This site on a nuclear transport factor 2 family protein from Bacteroidota poses a problem of mixed chemistry. Acidic and basic side chains lie among hydrophobic ones and exposed backbone groups, so a binder must cover nonpolar surface while finding partners for the polar groups it takes out of water.

Target sequence: MKKLFTILFLSITTIALAQTDHEQIKTTINQVFDGMRKNDTTLIRQVLYPSCFLKSIIKDKNGEVKLQEDPISGWLKSVGTKREGVVLDERLTAYDIKIDGEMAIAWTPYEFYINDKFNHCGVDVFTLIKTDKGWKIAGIVDTRRKENCK

Starting minibinder, 92 residues: GVEYTPEQREILEEIRERADDDDTSDAYRAYLRIFLRAADRGTVDADLAYELSSAYNELDADDQAEFREKAERLARAGPDPISGSYYQVVPR

Computed backbone of the complex, before any changes:
């Protein structure tokens, strides 16, 4: 009588849990501010879509509300200039993210600190696009105020 | 010691004249004088970075746009010893 050896091969399948789009968008956005804290423009550039815009809502001399562009190159130069004892710390206090396929928006209230001292607050609004290389930031619009932070 | 190029010194003189102009708003005058103090020092510590950012955020859009043009000219004219201090430290 031949004994039938049933070899049960237990395949140990390593299931890598993929981040959701929501988690990936949070990571993408946080990489900007991690770069700012480190003065690391390479980290920031990795998550910017080409021709990314940065704009602020601000009043002119007549009190009229304008959408003022801040060139990305000027912003990155400012962030990339490391100064001894200076830490640029934009703290996001919430994320409200809406996703439609390869497009997303994020509403992120923030407080900005320089060396742990409150400077201003507002809301950042991100527009994001999902590419072959992940989620990238296509644009940022912000508001700024010194009181009534969210 | 920071040595500005002749062109940079000319732009810094324009900024000083703007700060002294009777038509300059109080907020813009205050910002320009803080900026000139930074330029005279040639360094920006954490307190001065805070002052620059705080004062810049008091400017209206017209004054911010005007200063950005001057800062961009200054950056093109030579070594930028207070880089980022010509703009708001954090543009947001």

All structures and outcomes here are computed, and none is confirmed by experiment. Each mutant is compared with its parent, the best design so far, and its replacements are carried forward only if it ranks higher.

## Mutant 1: E58D/D62A

With E58D/D62A, binding is predicted to suffer. On binder helix 3, the shorter Asp58 keeps the salt bridge to target Lys146. On helix 4, Ala62 removes a negative charge near target Asp60 but gives up a hydrogen bond to the backbone of target Lys61. That bond may be worth more than the relief from repulsion, though the two replacements are not separated here.

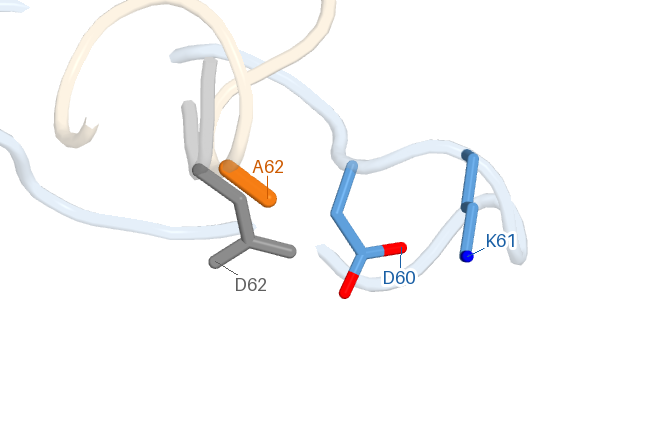
D62A beside target Asp60 and Lys61, with the old side chain gray, the new one orange and target residues blue. The close-ups each come from a single predicted structure, whose polar contacts are dashed; only those that persist from model to model count as bonds in the text.

## Mutant 2: E58H/R92E

E58H/R92E looks like a step backward in the prediction. In the parent, binder Glu58 pairs with target Lys146, and the binder's terminal Arg92 with target Glu90 and Asp124. The mutant cannot be placed reliably, but removing one charge and reversing the other plausibly spoils both pairings.

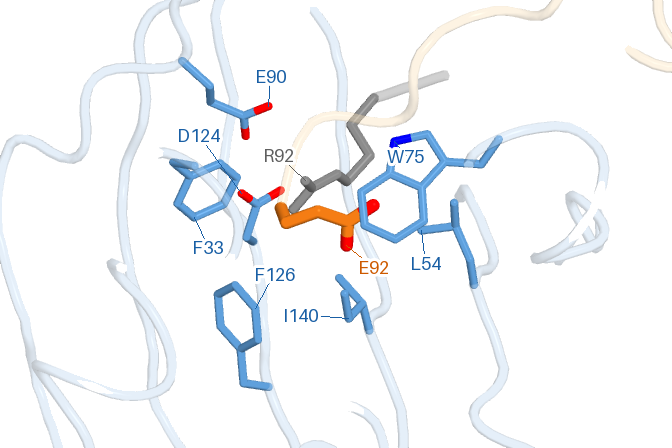
R92E laid onto the parent's pose, among target residues including Leu54, Trp75, Glu90 and Asp124.

## Mutant 3: A61I/Q88D

A61I/Q88D is probably indistinguishable from the parent in modelled binding. On helix 4, Ile61 keeps alanine's backbone hydrogen bond to target Lys59 and extends its packing to target Lys66 and Gln68, with no evident benefit. Binder residue 88 only grazes target Ser78 in either form.

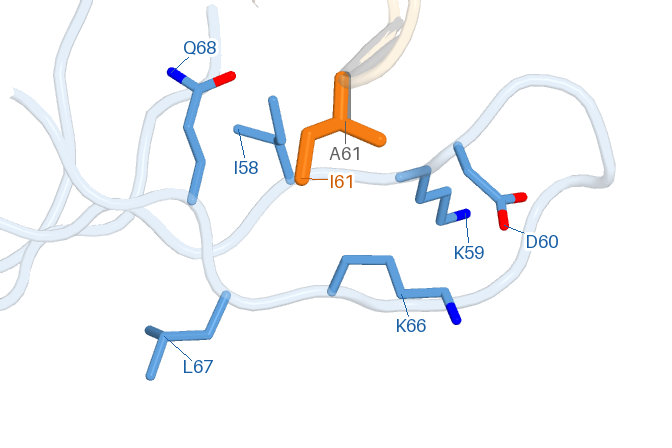
A61I with target Ile58, Lys59, Asp60, Lys66 and Gln68.

## Mutant 4: D60E/R68W

The computed consequence of D60E/R68W is a large loss of binding. The parent's loop residue Asp60 rests against target Asp60 and Lys61, while its Arg68, on helix 4, pairs with target Asp70 and bonds to the Glu69 backbone. No trustworthy arrangement emerges for the mutant. A bulky indole may fit poorly, or the longer acid may meet more repulsion.

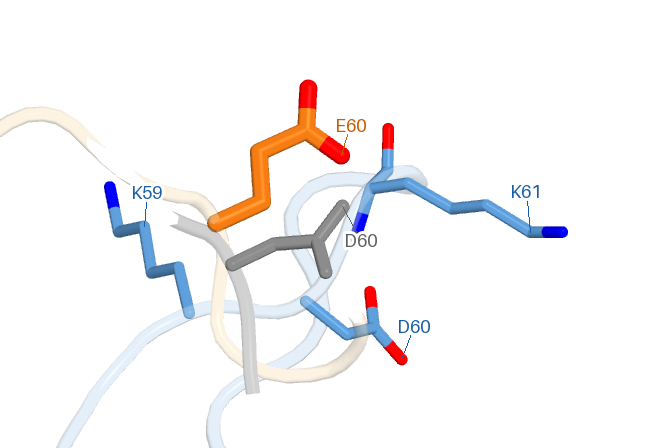
D60E near target Lys59, Asp60 and Lys61.

## Mutant 5: Y50A/N57L

Y50A/N57L is predicted to bind about as well as the parent. On helix 3, Ala50 gives up most of tyrosine's packing on target Ile114, Lys117, Phe118 and Asn119. Binder Leu57 trades hydrogen bonds to target His120 and Arg144 for packing on those residues and Lys146, and binder Arg92 gains contact with target Met36 and Trp75. Gains and losses may cancel.

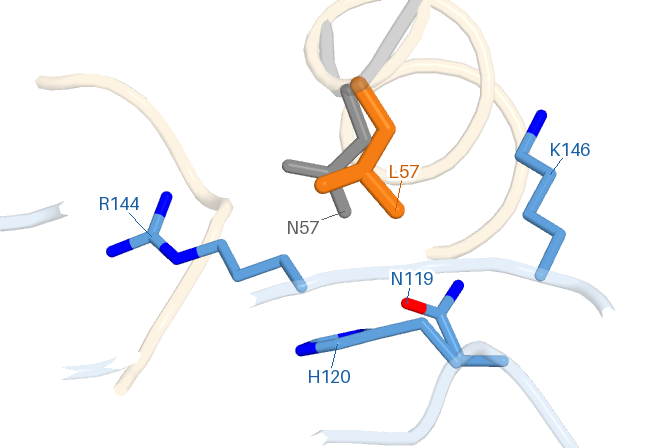
N57L with target Asn119, His120, Arg144 and Lys146.

## Mutant 6: E58D/P91A

For E58D/P91A, we'd expect stronger binding than the parent's, and both replacements are carried forward. Binder Asp58 still pairs with target Lys146. On helix 5, Pro91 lay against target Trp75, whereas Ala91 just brushes target His120 and Arg144.

These contacts do not explain the gain. Since E58D also appears in the weaker first mutant, one possibility is that removing the rigid proline lets neighbouring Arg92 settle better, but P91A is not tested alone.

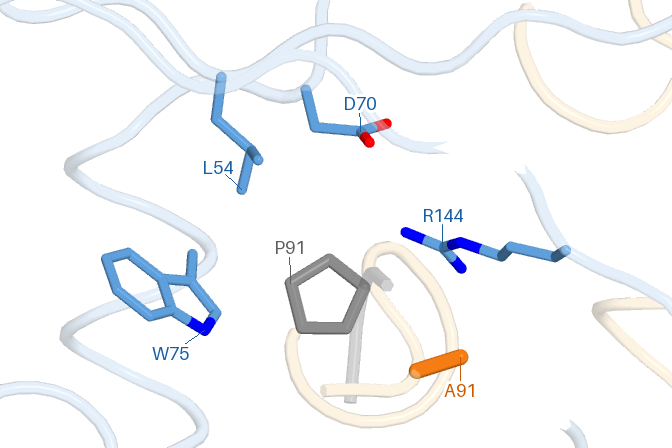
P91A with target Leu54, Asp70, Trp75 and Arg144.

## Mutant 7: A61K/A91E

With A61K/A91E, predicted binding is severely compromised. The parent's Ala61 sits against target Ile58 and Asp60, and its Ala91 makes little contact. The mutant's position is uncertain, so we can only infer a cause: lysine may be repelled by nearby target lysines, or glutamate may disturb the salt bridges of binder Arg92.

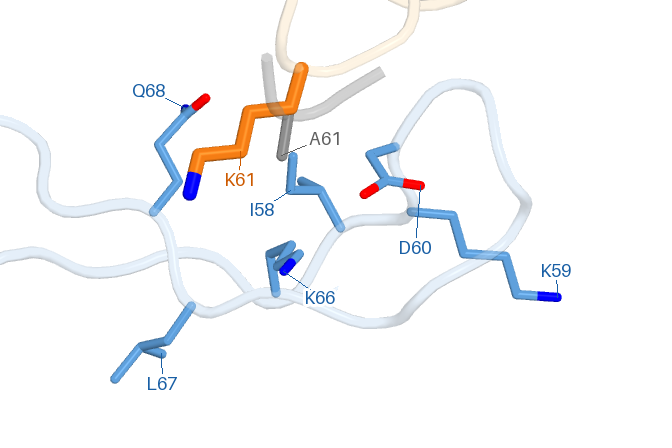
A61K among target Ile58, Lys59, Asp60, Lys66 and Gln68.

## Mutant 8: Y50W/S83F

Y50W/S83F looks like an improvement in the prediction and becomes the parent. Binder Trp50 keeps tyrosine's packing on target Ile114, Lys117, Phe118 and Asn119 and its hydrogen bond to the Phe118 backbone, while its own backbone now bonds to Asn119. In a binder loop, Phe83 loses serine's backbone bond to target Arg83, and elsewhere binder Ala46 leaves target Asn115. The broader indole seems the likelier source of the gain, although the replacements arrive together.

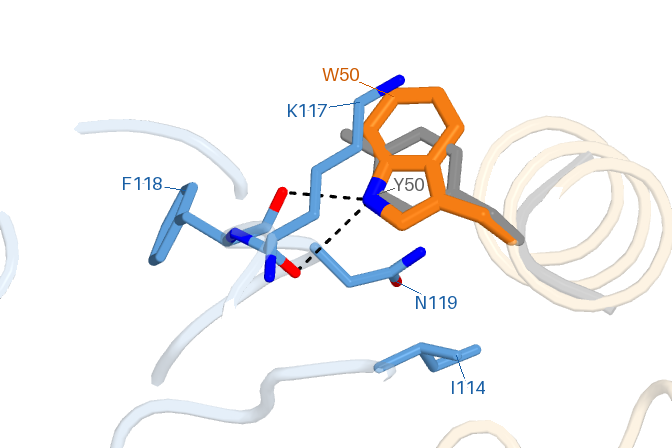
Y50W against target Ile114, Lys117, Phe118 and Asn119.

## Mutant 9: R68K/Y86M

R68K/Y86M is probably level with the parent in computed binding. Binder Lys68 preserves the salt bridge to target Asp70 but not the bond to the Glu69 backbone, which suggests that bond is dispensable. Binder loop position 86 has no lasting contact as either residue.

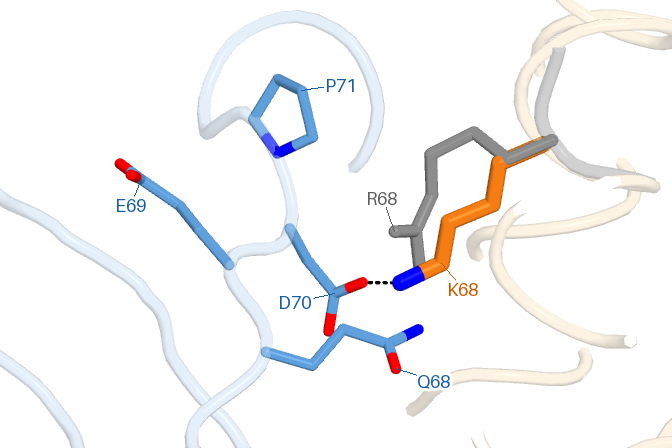
R68K beside target Gln68, Glu69, Asp70 and Pro71.

## Mutant 10: W50H/Y87F

The predicted consequence of W50H/Y87F is a loss of binding. Binder His50 hydrogen-bonds to target Asn119 but no longer covers Ile114 or Phe118, and the bond to the Phe118 backbone goes too. Position 87, on helix 5, stays unengaged, so the smaller, more polar ring at 50 is the likelier cause.

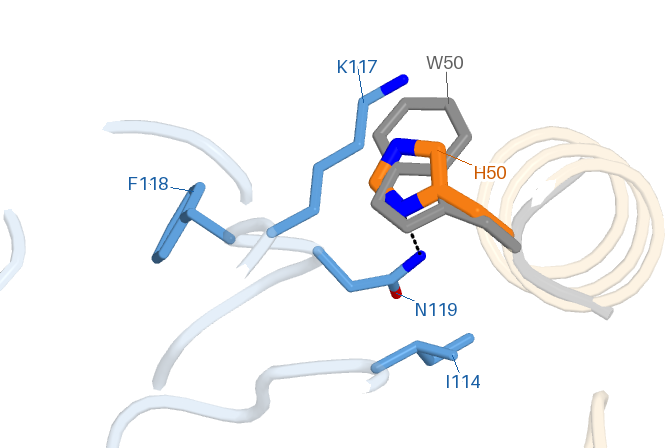
W50H with target Ile114, Lys117, Phe118 and Asn119.

## Mutant 11: A61L/Y87E

A61L/Y87E is modelled as about as effective a binder as the parent. Like isoleucine, binder Leu61 reaches target Lys66 and Gln68 and retains the backbone bond to Lys59, while binder Glu87 finds no steady partner. Again, touching more surface brings no clear reward.

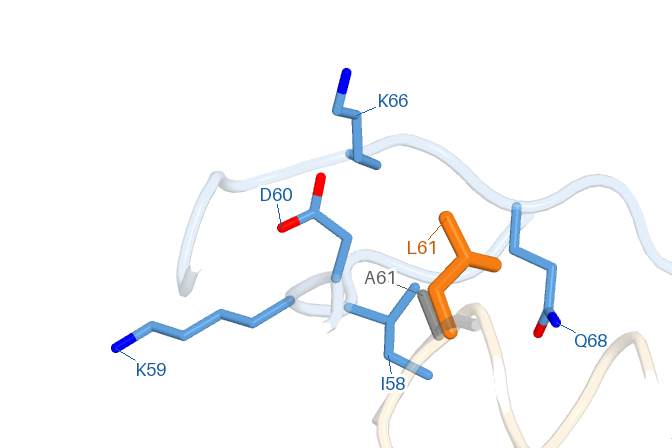
A61L with target Ile58, Lys59, Asp60, Lys66 and Gln68.

## Mutant 12: W50N/V90F

For W50N/V90F, we'd expect weaker binding than the parent's. Binder Asn50 hydrogen-bonds to target Asn119 and the Lys117 backbone but loses Phe118. On helix 5, Phe90 loses valine's contact with target Leu88. Either loss could matter, and the new polar bonds apparently do not compensate.

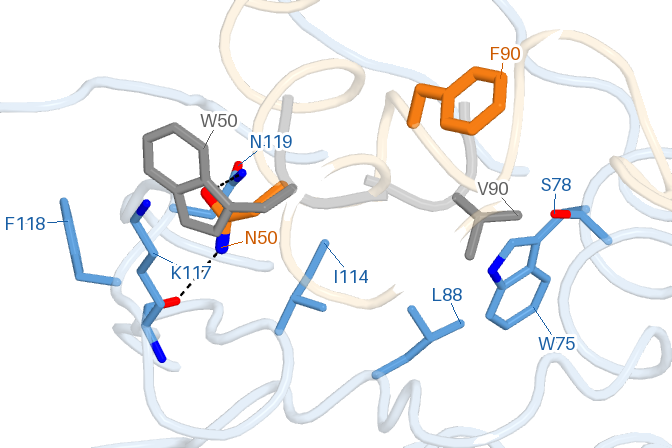
W50N/V90F with target residues including Leu88, Ile114, Lys117, Phe118 and Asn119.

## Mutant 13: D58K/D62Q

With D58K/D62Q, binding is predicted to fall sharply. Binder Lys58 loses the salt bridge to target Lys146, and the backbone of binder Ser54 releases that lysine too. Binder Trp50 also stops packing against target Phe118. Because binder Gln62 keeps the bond to the target Lys61 backbone, the charge reversal at 58 is the stronger suspect, perhaps unsettling helix 3.

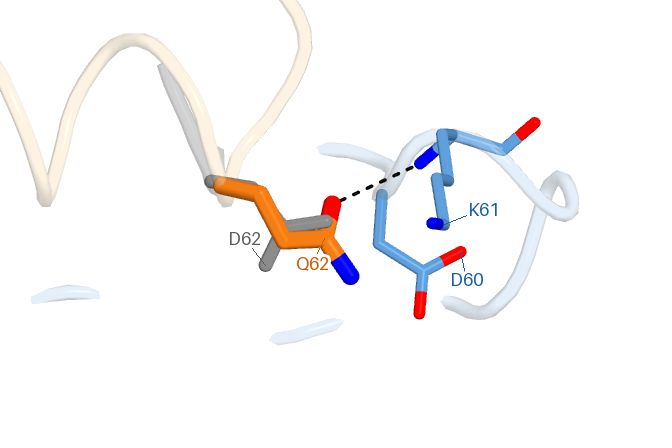
D62Q beside target Asp60 and Lys61.

## Mutant 14: D45M/A61V

D45M/A61V looks like a setback for computed binding. Binder loop residue Met45 only skims target Glu84 and Val86, much as aspartate skimmed Val86. Binder Val61 keeps the backbone bond to target Lys59 and reaches the same residues as the tolerated isoleucine. The contacts leave this result unexplained.

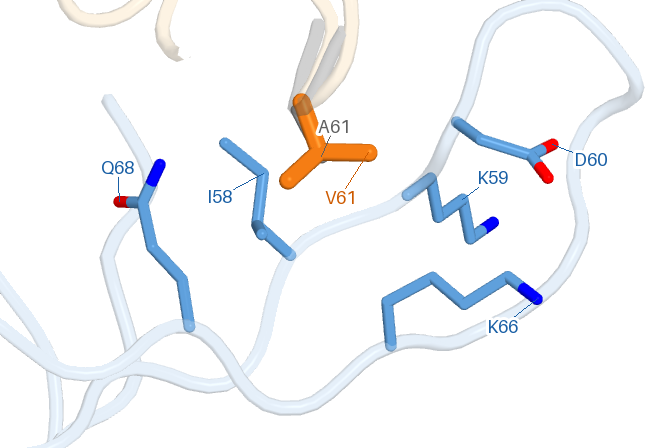
A61V with target Ile58, Lys59, Asp60, Lys66 and Gln68.

## Mutant 15: W50L/R92N

W50L/R92N is predicted to bind far more loosely than the parent. The parent's Arg92 forms salt bridges with target Glu90, Asp124 and Asp142, and the short, neutral Asn92 makes none of them. Binder Leu50 also loses both packing and hydrogen bonding to target Phe118. Both replacements probably contribute, and new salt bridges to target Lys77 and Lys117 do not rescue the mutant.

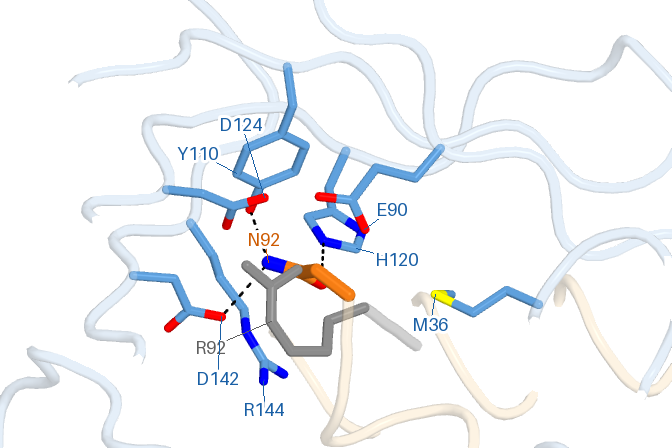
R92N among target residues including Glu90, His120, Asp124, Asp142 and Arg144.

## Mutant 16: D60Y/R68N

D60Y/R68N makes little difference to modelled complex formation. Binder Tyr60 lies against target Asp60 and Lys61 as aspartate did, while binder Asn68 gives up the links to target Glu69 and Asp70. A new salt bridge from binder Asp62 to target Lys61 may compensate, or those links may be worth little.

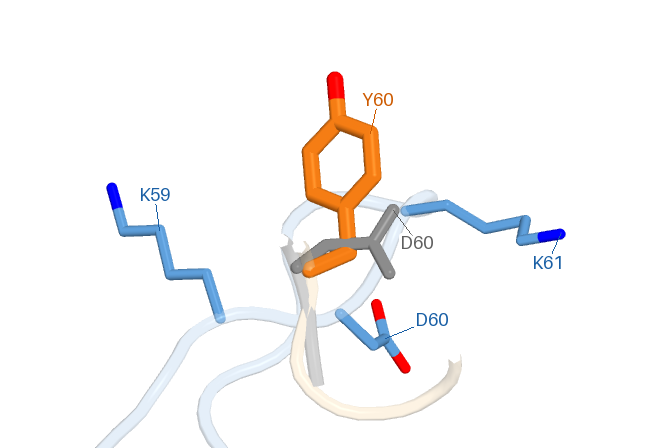
D60Y near target Lys59, Asp60 and Lys61.

## Mutant 17: R68A/D80E

R68A/D80E is expected to bind on par with the parent. Binder Ala68 has no persistent target contact, and loop residue 80 only brushes target Lys77 as either acid. The salt bridge to target Asp70 therefore seems to add little, as often happens when water competes for the charges.

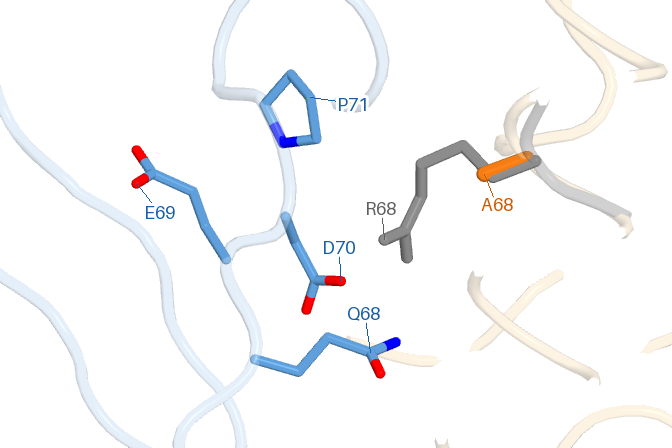
R68A beside target Gln68, Glu69, Asp70 and Pro71.

## What the target wants

The best design is mutant 8, which carries Y50W/E58D/S83F/P91A relative to the start. Its predicted binding ranks far above the starting design's, and its interface is modelled with confidence.

Final sequence: GVEYTPEQREILEEIRERADDDDTSDAYRAYLRIFLRAADRGTVDADLAWELSSAYNDLDADDQAEFREKAERLARAGPDPIFGSYYQVVAR

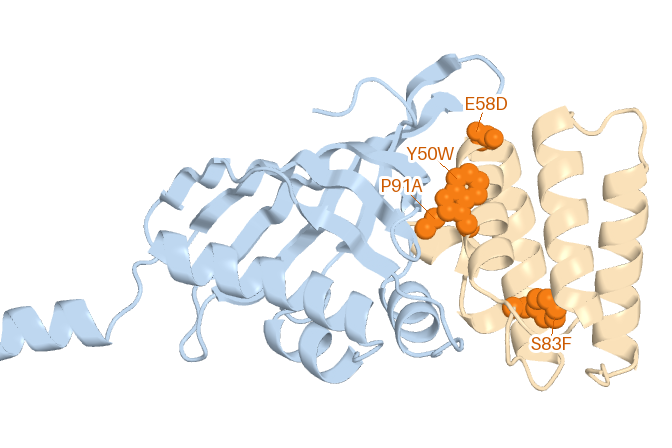
The final complex, with the target pale blue, the binder pale orange and the Y50W/E58D/S83F/P91A side chains as orange spheres.

The predictions favor three main attachments, each inferred from paired replacements. Binder position 50 does best with tryptophan, spread across target Ile114, Lys117, Phe118 and Asn119, although alanine matches tyrosine when accompanied by N57L. Position 58 suits an acid facing target Lys146. Position 92 suits arginine, whose long, positive side chain reaches target Glu90, Asp124 and Asp142.

Around these, the predictions favor alanine at binder position 91, valine at 90, and a side chain at 62 that can hydrogen-bond to the target backbone. Alanine suffices at 61, where larger hydrophobic residues show no gain, and position 68 accepts lysine, asparagine or alanine. The predictions argue against removing or reversing the charges at 58 and 92, shrinking Trp50, or introducing the pairs A61K/A91E, D60E/R68W and D45M/A61V.